The binder, a nanobody, covers a surface of helices and loops on a Panacea domain-containing protein from Lactococcus. Aromatic side chains lie there among charged and polar ones, along with exposed stretches of backbone.

Target sequence: MYYKSMNIADYFVKSSIKQNIEINNLKLQKLLYYFYAKKLVEGEENPFDEKFEKWQYGPVLPSIYHSYKQFGGFDISEIPAHYFFDVEENEFKSYEFDENSLTSELRSEIDKFIQAFKEYDSFSLVEKTHQHDEWRNAEQLINMGVKNLEYDDKATAEYFKNNPKEQLWSQQVKN

Starting nanobody: QVQLVESGGGLVQPGRSLRLSCAASGYIFSGFPMAWYRQAPGKQRELVASILGPSYTKYADSVKGRFTISRDNGKNTVYLQMNSLKPEDTAVYYCNVGFEDYWGQGTQVTVSS

Modelled complex:
């Protein structure tokens, strides 16, 4: 049950649609990952209540991936209905996006963050994340199909601090 | 439902070529990542090649320079051109859709004199 992660992801989708910036599930996962990195570099805690995993095509929040997979490789056109299995109550439950759970400051930060990434396509972001130490060092295990390989908050923060050019949210995209 | 159908496998002599095809149907389109894996008897399945877009492909070290992955967006089909085949390339080859756990049934490639 990952309400914080889902609300943030849903807002990324809402804001992208409102700004007419194309977004699919692959790009969404990469945007969330870079946002996670940004918060850590700024000395804040992980804003998500779920860990990123190391998948073949880069970092993924599994619950968010599964909630948006109905769009396949197509652009996400709306925030979908979210359903999850509540283990404690042994039943499926629905979830609705709660925009008011996010402060106006966080929403504004996300709006600007999305704009900074408008020129990056999903494939280029995957390629960049494959070059990051945490993913690259796990590549052999990932290629063998080992599951549940997680990103570490401290390692992620240290990597981006030591490699400021990888902080794409702070770079100007030039022709 | 996503369906993946591999074809083009067979028995060939060392040094020859084969072209594998993977036809995808359902919700899979040109923007969706696709990959080829292989599994030899008694070994773990391994990534052979993946394609995300026209300018981003990845290859296992053992096949670099010999194998080429490509896709035909109009036919929703991914290809694996396998040149200079070696006995070590003998395996069942599987097509996979990247983020999903969709796999084809596999196609046997046997390289033997």
């Amino acid at each position: 049950m990952y309400y914080k992660s889902m609300n943030i992801a849903d807002y990324f989708v809402k804001s992208s649609i409102k700004q007419n910036i194309e977004i699919n599930n692959l790009k969404l996962q990469k945007l969330l990952y870079y946002f996670y990195a940004k918060k850590l570099v700024e000395g804040e805690e992980n804003p998500f209540d779920e860990k990123f995993e190391k998948w073949q095509y880069g970092p993924v929040l599994p619950s968010i991936y599964h909630s948006y997979k109905q769009f396949g490789g197509f652009d996400i056109s709306e925030i979908p209905a979210h359903y999850f299995f509540d283990v404690e109550e042994n039943e499926f439950k629905s979830y609705e996006f709660d925009e008011n759970s996010l402060t106006s400051e966080l929403r504004s930060e996300i709006d600007k963050f999305i704009q900074a990434f408008k020129e990056y396509d999903s494939f280029s972001l995957v390629e960049k994340t494959h070059q990051h130490d945490e993913w690259r060092n796990a590549e052999q295990l990932i290629n063998m199909g080992v599951k549940n390989l997680e990103y570490d908050d401290k390692a992620t923060a240290e990597y981006f601090k030591n490699n400021p050019k990888e902080q794409l949210w702070s770079q100007q995209v030039k022709n | 439902q996503v369906q993946l159908v591999e074809s083009g496998g067979g028995l060939v002599q060392p040094g020859r070529s084969l072209r594998l095809s993977c036809a995808a149907s359902g919700y899979i389109f040109s923007g969706f990542p696709m990959a080829w894996y292989r599994q030899a008897p008694g070994k773990q399945r391994e990534l052979v090649a993946s394609i995300l877009g026209p300018s981003y492909t990845k290859y296992a070290d053992s096949v670099k320079g010999r194998f080429t992955i490509s896709r035909d967006n109009g036919k929703n089909t991914v290809y694996l051109q396998m040149n200079s085949l070696k006995p070590e390339d003998t395996a069942v080859y599987y097509c996979n859709v990247g983020f999903e756990d969709y796999w084809g049934q596999g196609t046997q490639v046997t390289v033997s004199s």

Residues are numbered sequentially along each chain, not by an antibody scheme. All structures and effects on binding are computed rather than measured. Each candidate is compared with the baseline, the best design up to that point.

## Candidate 1: Ser50

Incorporating S50W is predicted to reduce affinity. The binder's Ser50, in CDR2, only grazes the target's Gln56 and Tyr57, and with tryptophan no reliable binding pose emerges. The indole probably needs more room than this site offers.

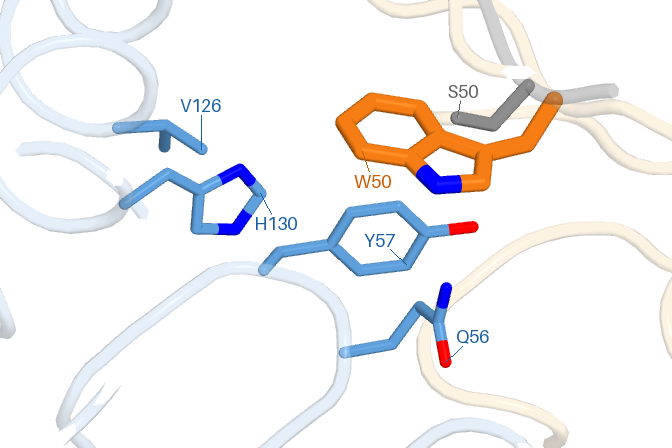
S50W beside the target's Gln56, Tyr57, Val126 and His130, with the old side chain gray, the new one orange and target residues blue. Dashes in these pictures mark polar contacts in a single prediction; the text goes by what most predictions agree on, which may be fewer bonds.

## Candidate 2: Gly31 and Tyr56

The G31Y/Y56N variant versus the baseline: the variant is expected to bind more weakly. In CDR1, Gly31 lies at the edge of the target's Phe123. In CDR2, Tyr56 rests against the target's Glu127 and His130 and hydrogen-bonds to the histidine. The variant has no dependable pose, and either added bulk at 31 or the missing ring at 56 could be responsible.

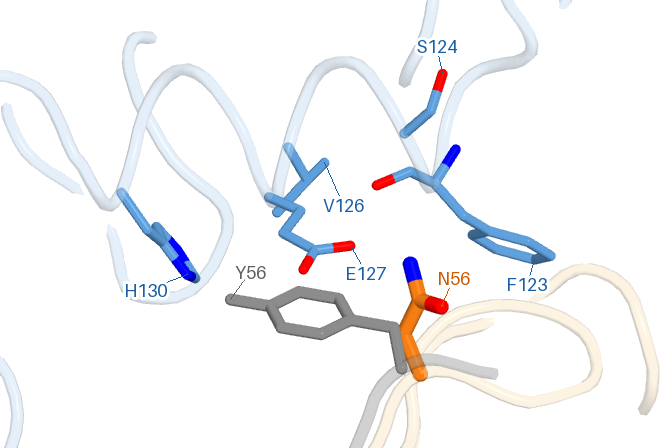
Y56N, laid onto the baseline pose, near the target's Phe123, Glu127 and His130.

## Candidate 3: Pro33 and Ala35

The paired swaps P33D and A35V lower predicted affinity. Both sit in CDR1, where Pro33 packs against the target's Tyr57 and Ala35 lightly touches Gln56 and Tyr57. The modelled complex becomes uncertain. A charge against the aromatic ring or a branched side chain in a tight space might each be costly.

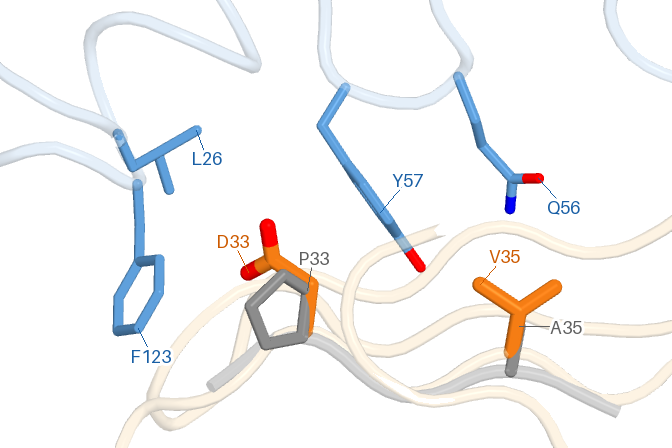
P33D and A35V, laid onto the baseline pose, near the target's Leu26, Gln56 and Tyr57.

## Candidate 4: Phe99 and Glu100

Incorporating F99K with E100L is expected to weaken binding. In CDR3, Phe99 nestles among the target's Leu26, Trp55, Tyr57, Val60 and Tyr65, while Glu100 hydrogen-bonds to Tyr65 and forms a salt bridge with Lys69. No convincing pose remains. The pair removes a ring and makes the loop more positive near a target lysine, but the effects cannot be separated.

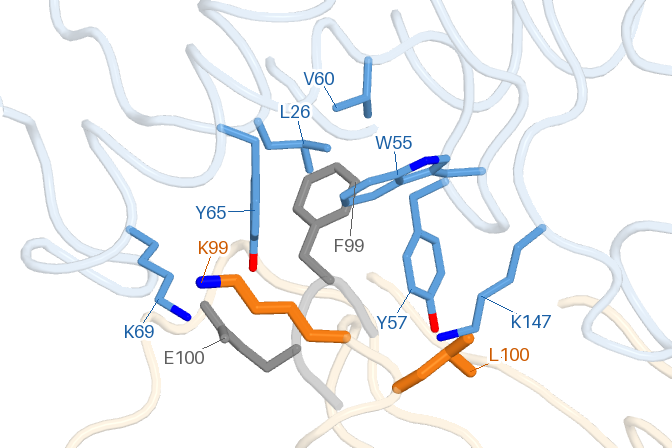
F99K and E100L, laid onto the baseline pose, near the target's Trp55, Tyr57, Tyr65 and Lys69.

## Candidate 5: Glu100

Set against the baseline, E100Q is predicted to bind about equally well. The neutral amide gives up glutamate's contacts with the target's Tyr65 and Lys69 and merely brushes Gln56 and Lys147. That salt bridge appears dispensable, perhaps because water competes for charges on a protein surface. The baseline keeps Glu100.

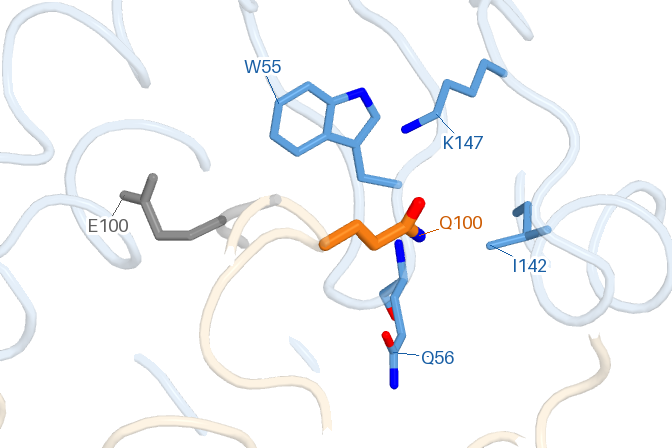
E100Q, with the old binder laid onto the new pose, near the target's Gln56 and Lys147.

## Candidate 6: Phe32

The F32I swap is essentially neutral for predicted affinity. Phe32 in CDR1 lies over the target's Gly72 and Gly73, whereas isoleucine packs only against Gly73. Glycines leave their backbone open to contact, and covering it does not seem to require a ring. Phe32 stays in the baseline.

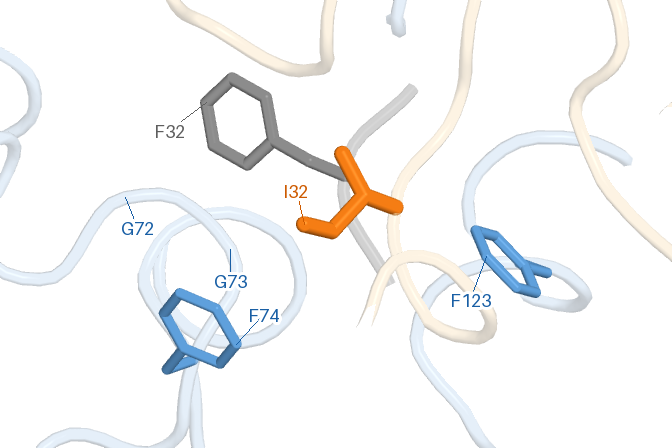
F32I beside the target's Gly72, Gly73 and Phe74.

## Candidate 7: Pro33

Incorporating P33N is predicted to cost affinity. Proline's contact with the target's Tyr57 gives way to an unresolved binding mode. This swap comes alone, so it suggests that proline itself matters, through its nonpolar ring, its restraint of the CDR1 backbone, or both.

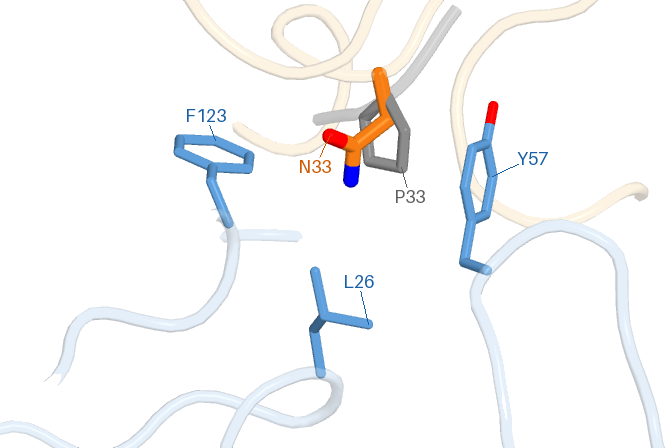
P33N beside the target's Leu26, Tyr57 and Phe123.

## Candidate 8: Gly98

Compared with the baseline, G98V is modelled as the weaker binder. Gly98 in CDR3 makes only glancing contact with the target's Tyr57, and valine leaves the pose in doubt. Valine may crowd the tyrosine or forbid a backbone shape that glycine allows.

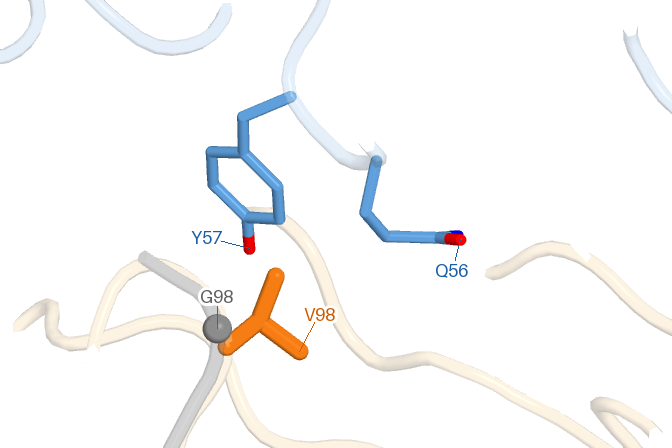
G98V beside the target's Gln56 and Tyr57.

## Candidate 9: Tyr56

The Y56R swap reduces computed affinity. Arginine could in principle pair with the target's Glu127, yet no credible pose replaces the one in which tyrosine lies against Glu127 and His130. The fit of the phenol ring probably matters more than a complementary charge.

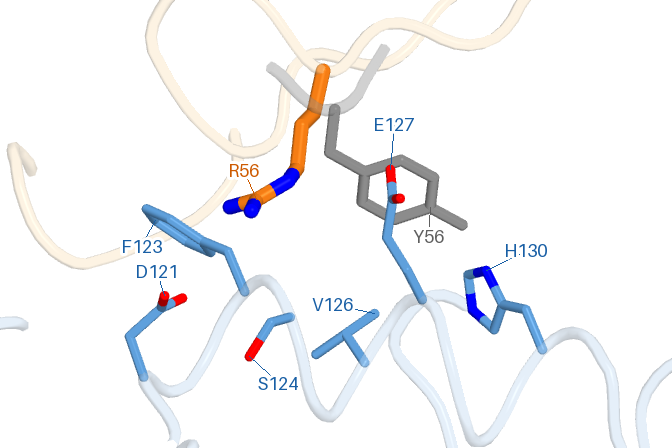
Y56R beside the target's Phe123, Glu127 and His130.

## Candidate 10: Pro33 and Tyr56

Incorporating P33R and Y56F is expected to reduce affinity. Arginine replaces the proline against the target's Tyr57, and phenylalanine lacks the hydroxyl available to bond with His130. The pose is again unreliable. Since changing Pro33 alone has already proved unfavorable, this says little about the hydroxyl's own worth.

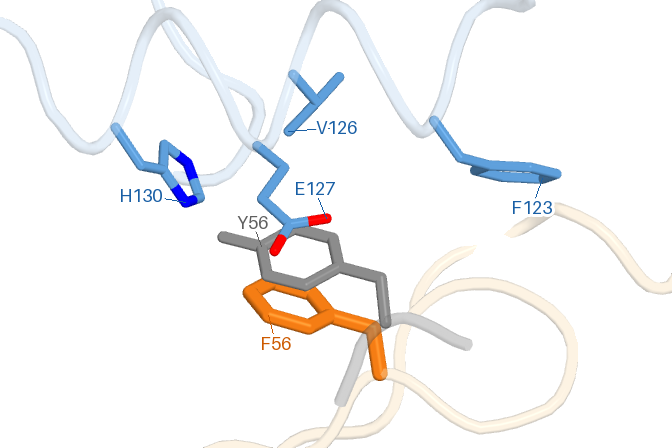
Y56F beside the target's Phe123, Val126, Glu127 and His130.

## Candidate 11: Phe32 and Phe99

The F32Y/F99E variant versus the baseline: the variant is predicted to bind far more tightly. Tyr32 still covers the target's Gly72 and Gly73 and adds a hydrogen bond to the Gly73 backbone. Glu99 loses phenylalanine's contacts with Leu26 and Val60, but packs among Trp55, Gln56, Tyr57 and Tyr65 and hydrogen-bonds to the backbone of Gln56 and Tyr57.

A carboxylate is well suited to accepting bonds from backbone NH groups, which may explain its success in so aromatic a pocket. Elsewhere, the binder's Leu47 gains contact with the target's Gln56, and its Lys58 with His130 and Trp135. The gain belongs to the pair of swaps, and both enter the baseline.

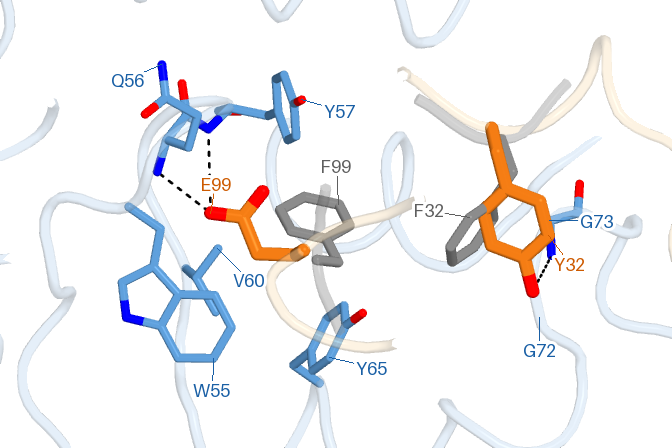
F99E and F32Y with the target's Trp55, Gln56, Tyr57, Tyr65, Gly72 and Gly73.

## Candidate 12: Ala35

The A35F swap sharply reduces predicted affinity. Alanine scarcely reaches the target's Tyr57; phenylalanine presses on both Gln56 and Tyr57, and the binder shifts. New contacts form, including the binder's Leu52 with His130 and Pro54 with Phe123. However, Leu52 leaves Tyr57, and framework Leu47 loses both Gln56 and a backbone hydrogen bond with Asn143. The ring seems to act as a wedge, gaining local contact at the expense of the overall fit.

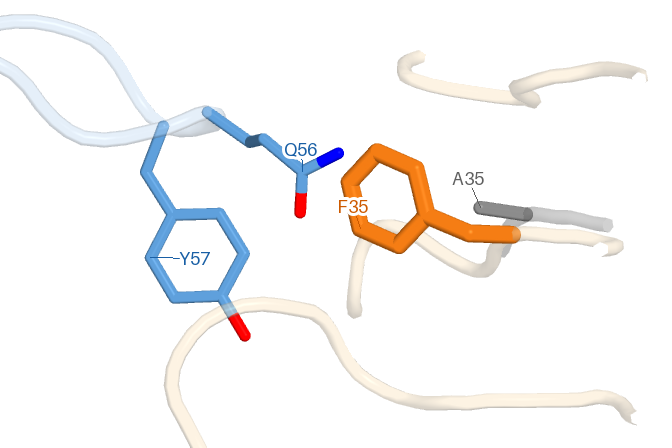
A35F beside the target's Gln56 and Tyr57.

## Candidate 13: Lys58

Incorporating K58R is predicted to boost affinity. Lys58 in CDR2 packs against the target's His130 and Trp135 and forms a salt bridge with Glu139. Arginine retains all of this, packs against Glu139 too, and adds a hydrogen bond to Asn143. Its broad guanidinium group plausibly serves both polar partners at once. Arg58 joins the baseline.

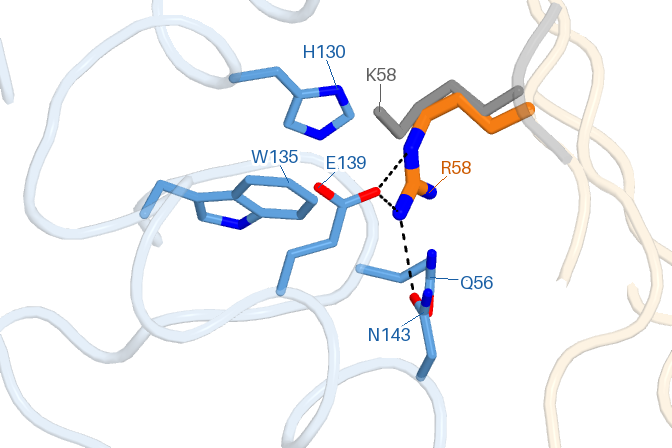
K58R among the target's His130, Trp135, Glu139 and Asn143.

## Candidate 14: Arg58 and Glu99

Against the baseline, R58S/E99N is expected to bind much more weakly, and it has no trustworthy pose. Serine lacks the length and charge with which arginine engages the target's Glu139. Asparagine is shorter than glutamate and neutral, so it is probably a poorer partner for the backbone of Gln56 and Tyr57. How the loss divides between them is unknown.

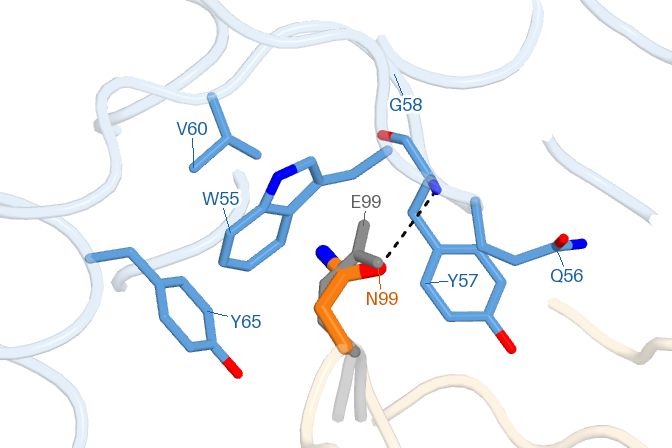
E99N beside the target's Trp55, Gln56, Tyr57 and Tyr65.

## Candidate 15: Ser30 and Tyr32

The swaps S30A and Y32L leave predicted affinity about unchanged. In CDR1, alanine skims the target's Phe123 as serine does. Leucine still covers Gly72 and Gly73, without tyrosine's hydrogen bond. That bond therefore looks minor, which suggests, without proving, that Glu99 supplies most of the gain in candidate 11. The baseline retains Ser30 and Tyr32.

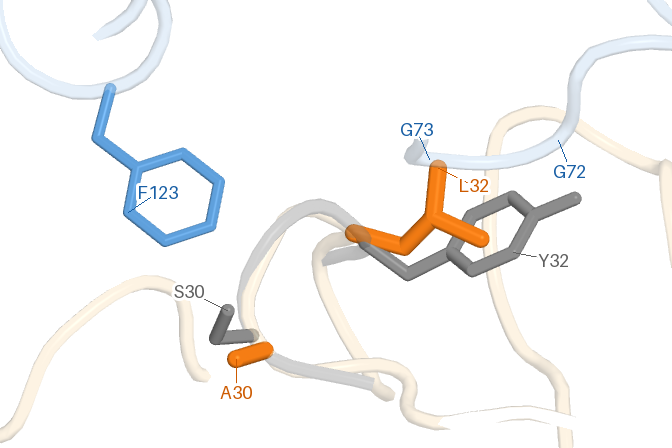
Y32L and S30A near the target's Gly72, Gly73 and Phe123.

## Candidate 16: Leu52

Incorporating L52K is predicted to reduce affinity severely. Leu52 in CDR2 fits against the target's Tyr57, Phe123 and Val126, while the lysine variant finds no secure pose. The likely cause is a charge placed in a hydrophobic patch, with nothing to repay its loss of water.

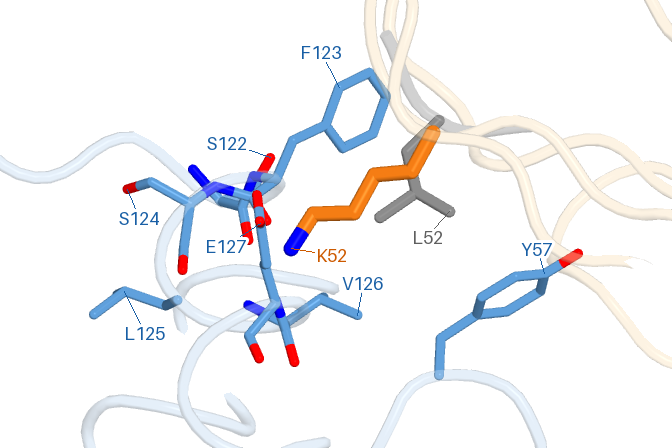
L52K, laid onto the baseline pose, near the target's Tyr57, Phe123 and Val126.

## What the target asks of a binder

The best design is candidate 13, which carries F32Y, K58R and F99E. It is predicted to bind far better than the starting nanobody, and its interface is modelled with confidence.

Final sequence: QVQLVESGGGLVQPGRSLRLSCAASGYIFSGYPMAWYRQAPGKQRELVASILGPSYTRYADSVKGRFTISRDNGKNTVYLQMNSLKPEDTAVYYCNVGEEDYWGQGTQVTVSS

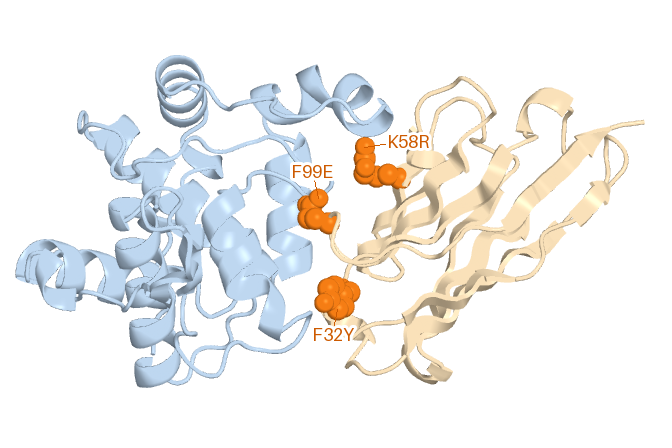
The final complex, with the target pale blue, the binder pale orange and side chains that differ from the start as orange spheres.

The predictions favor a nonpolar center with precisely placed polar groups around it. The binder's Pro33 and Leu52 pack against the target's Tyr57, and glutamate at 99 bonds to the backbone of Gln56 and Tyr57. Arginine at 58 engages Glu139 and Asn143, and tyrosine at 56 meets Glu127 and His130. Framework Tyr37 and Leu47 also contact Gln56, though neither is varied here.

Position 32 appears to accept aromatic or aliphatic side chains, and position 100 does not seem to need its charge. The predictions disfavor bulk at 35, 50 and 98, where small residues appear to let the binder settle around the target's Gln56 and Tyr57. They also argue against a polar replacement for Pro33, a positive charge at 52 or 56, and shortening and neutralizing 58 and 99 together.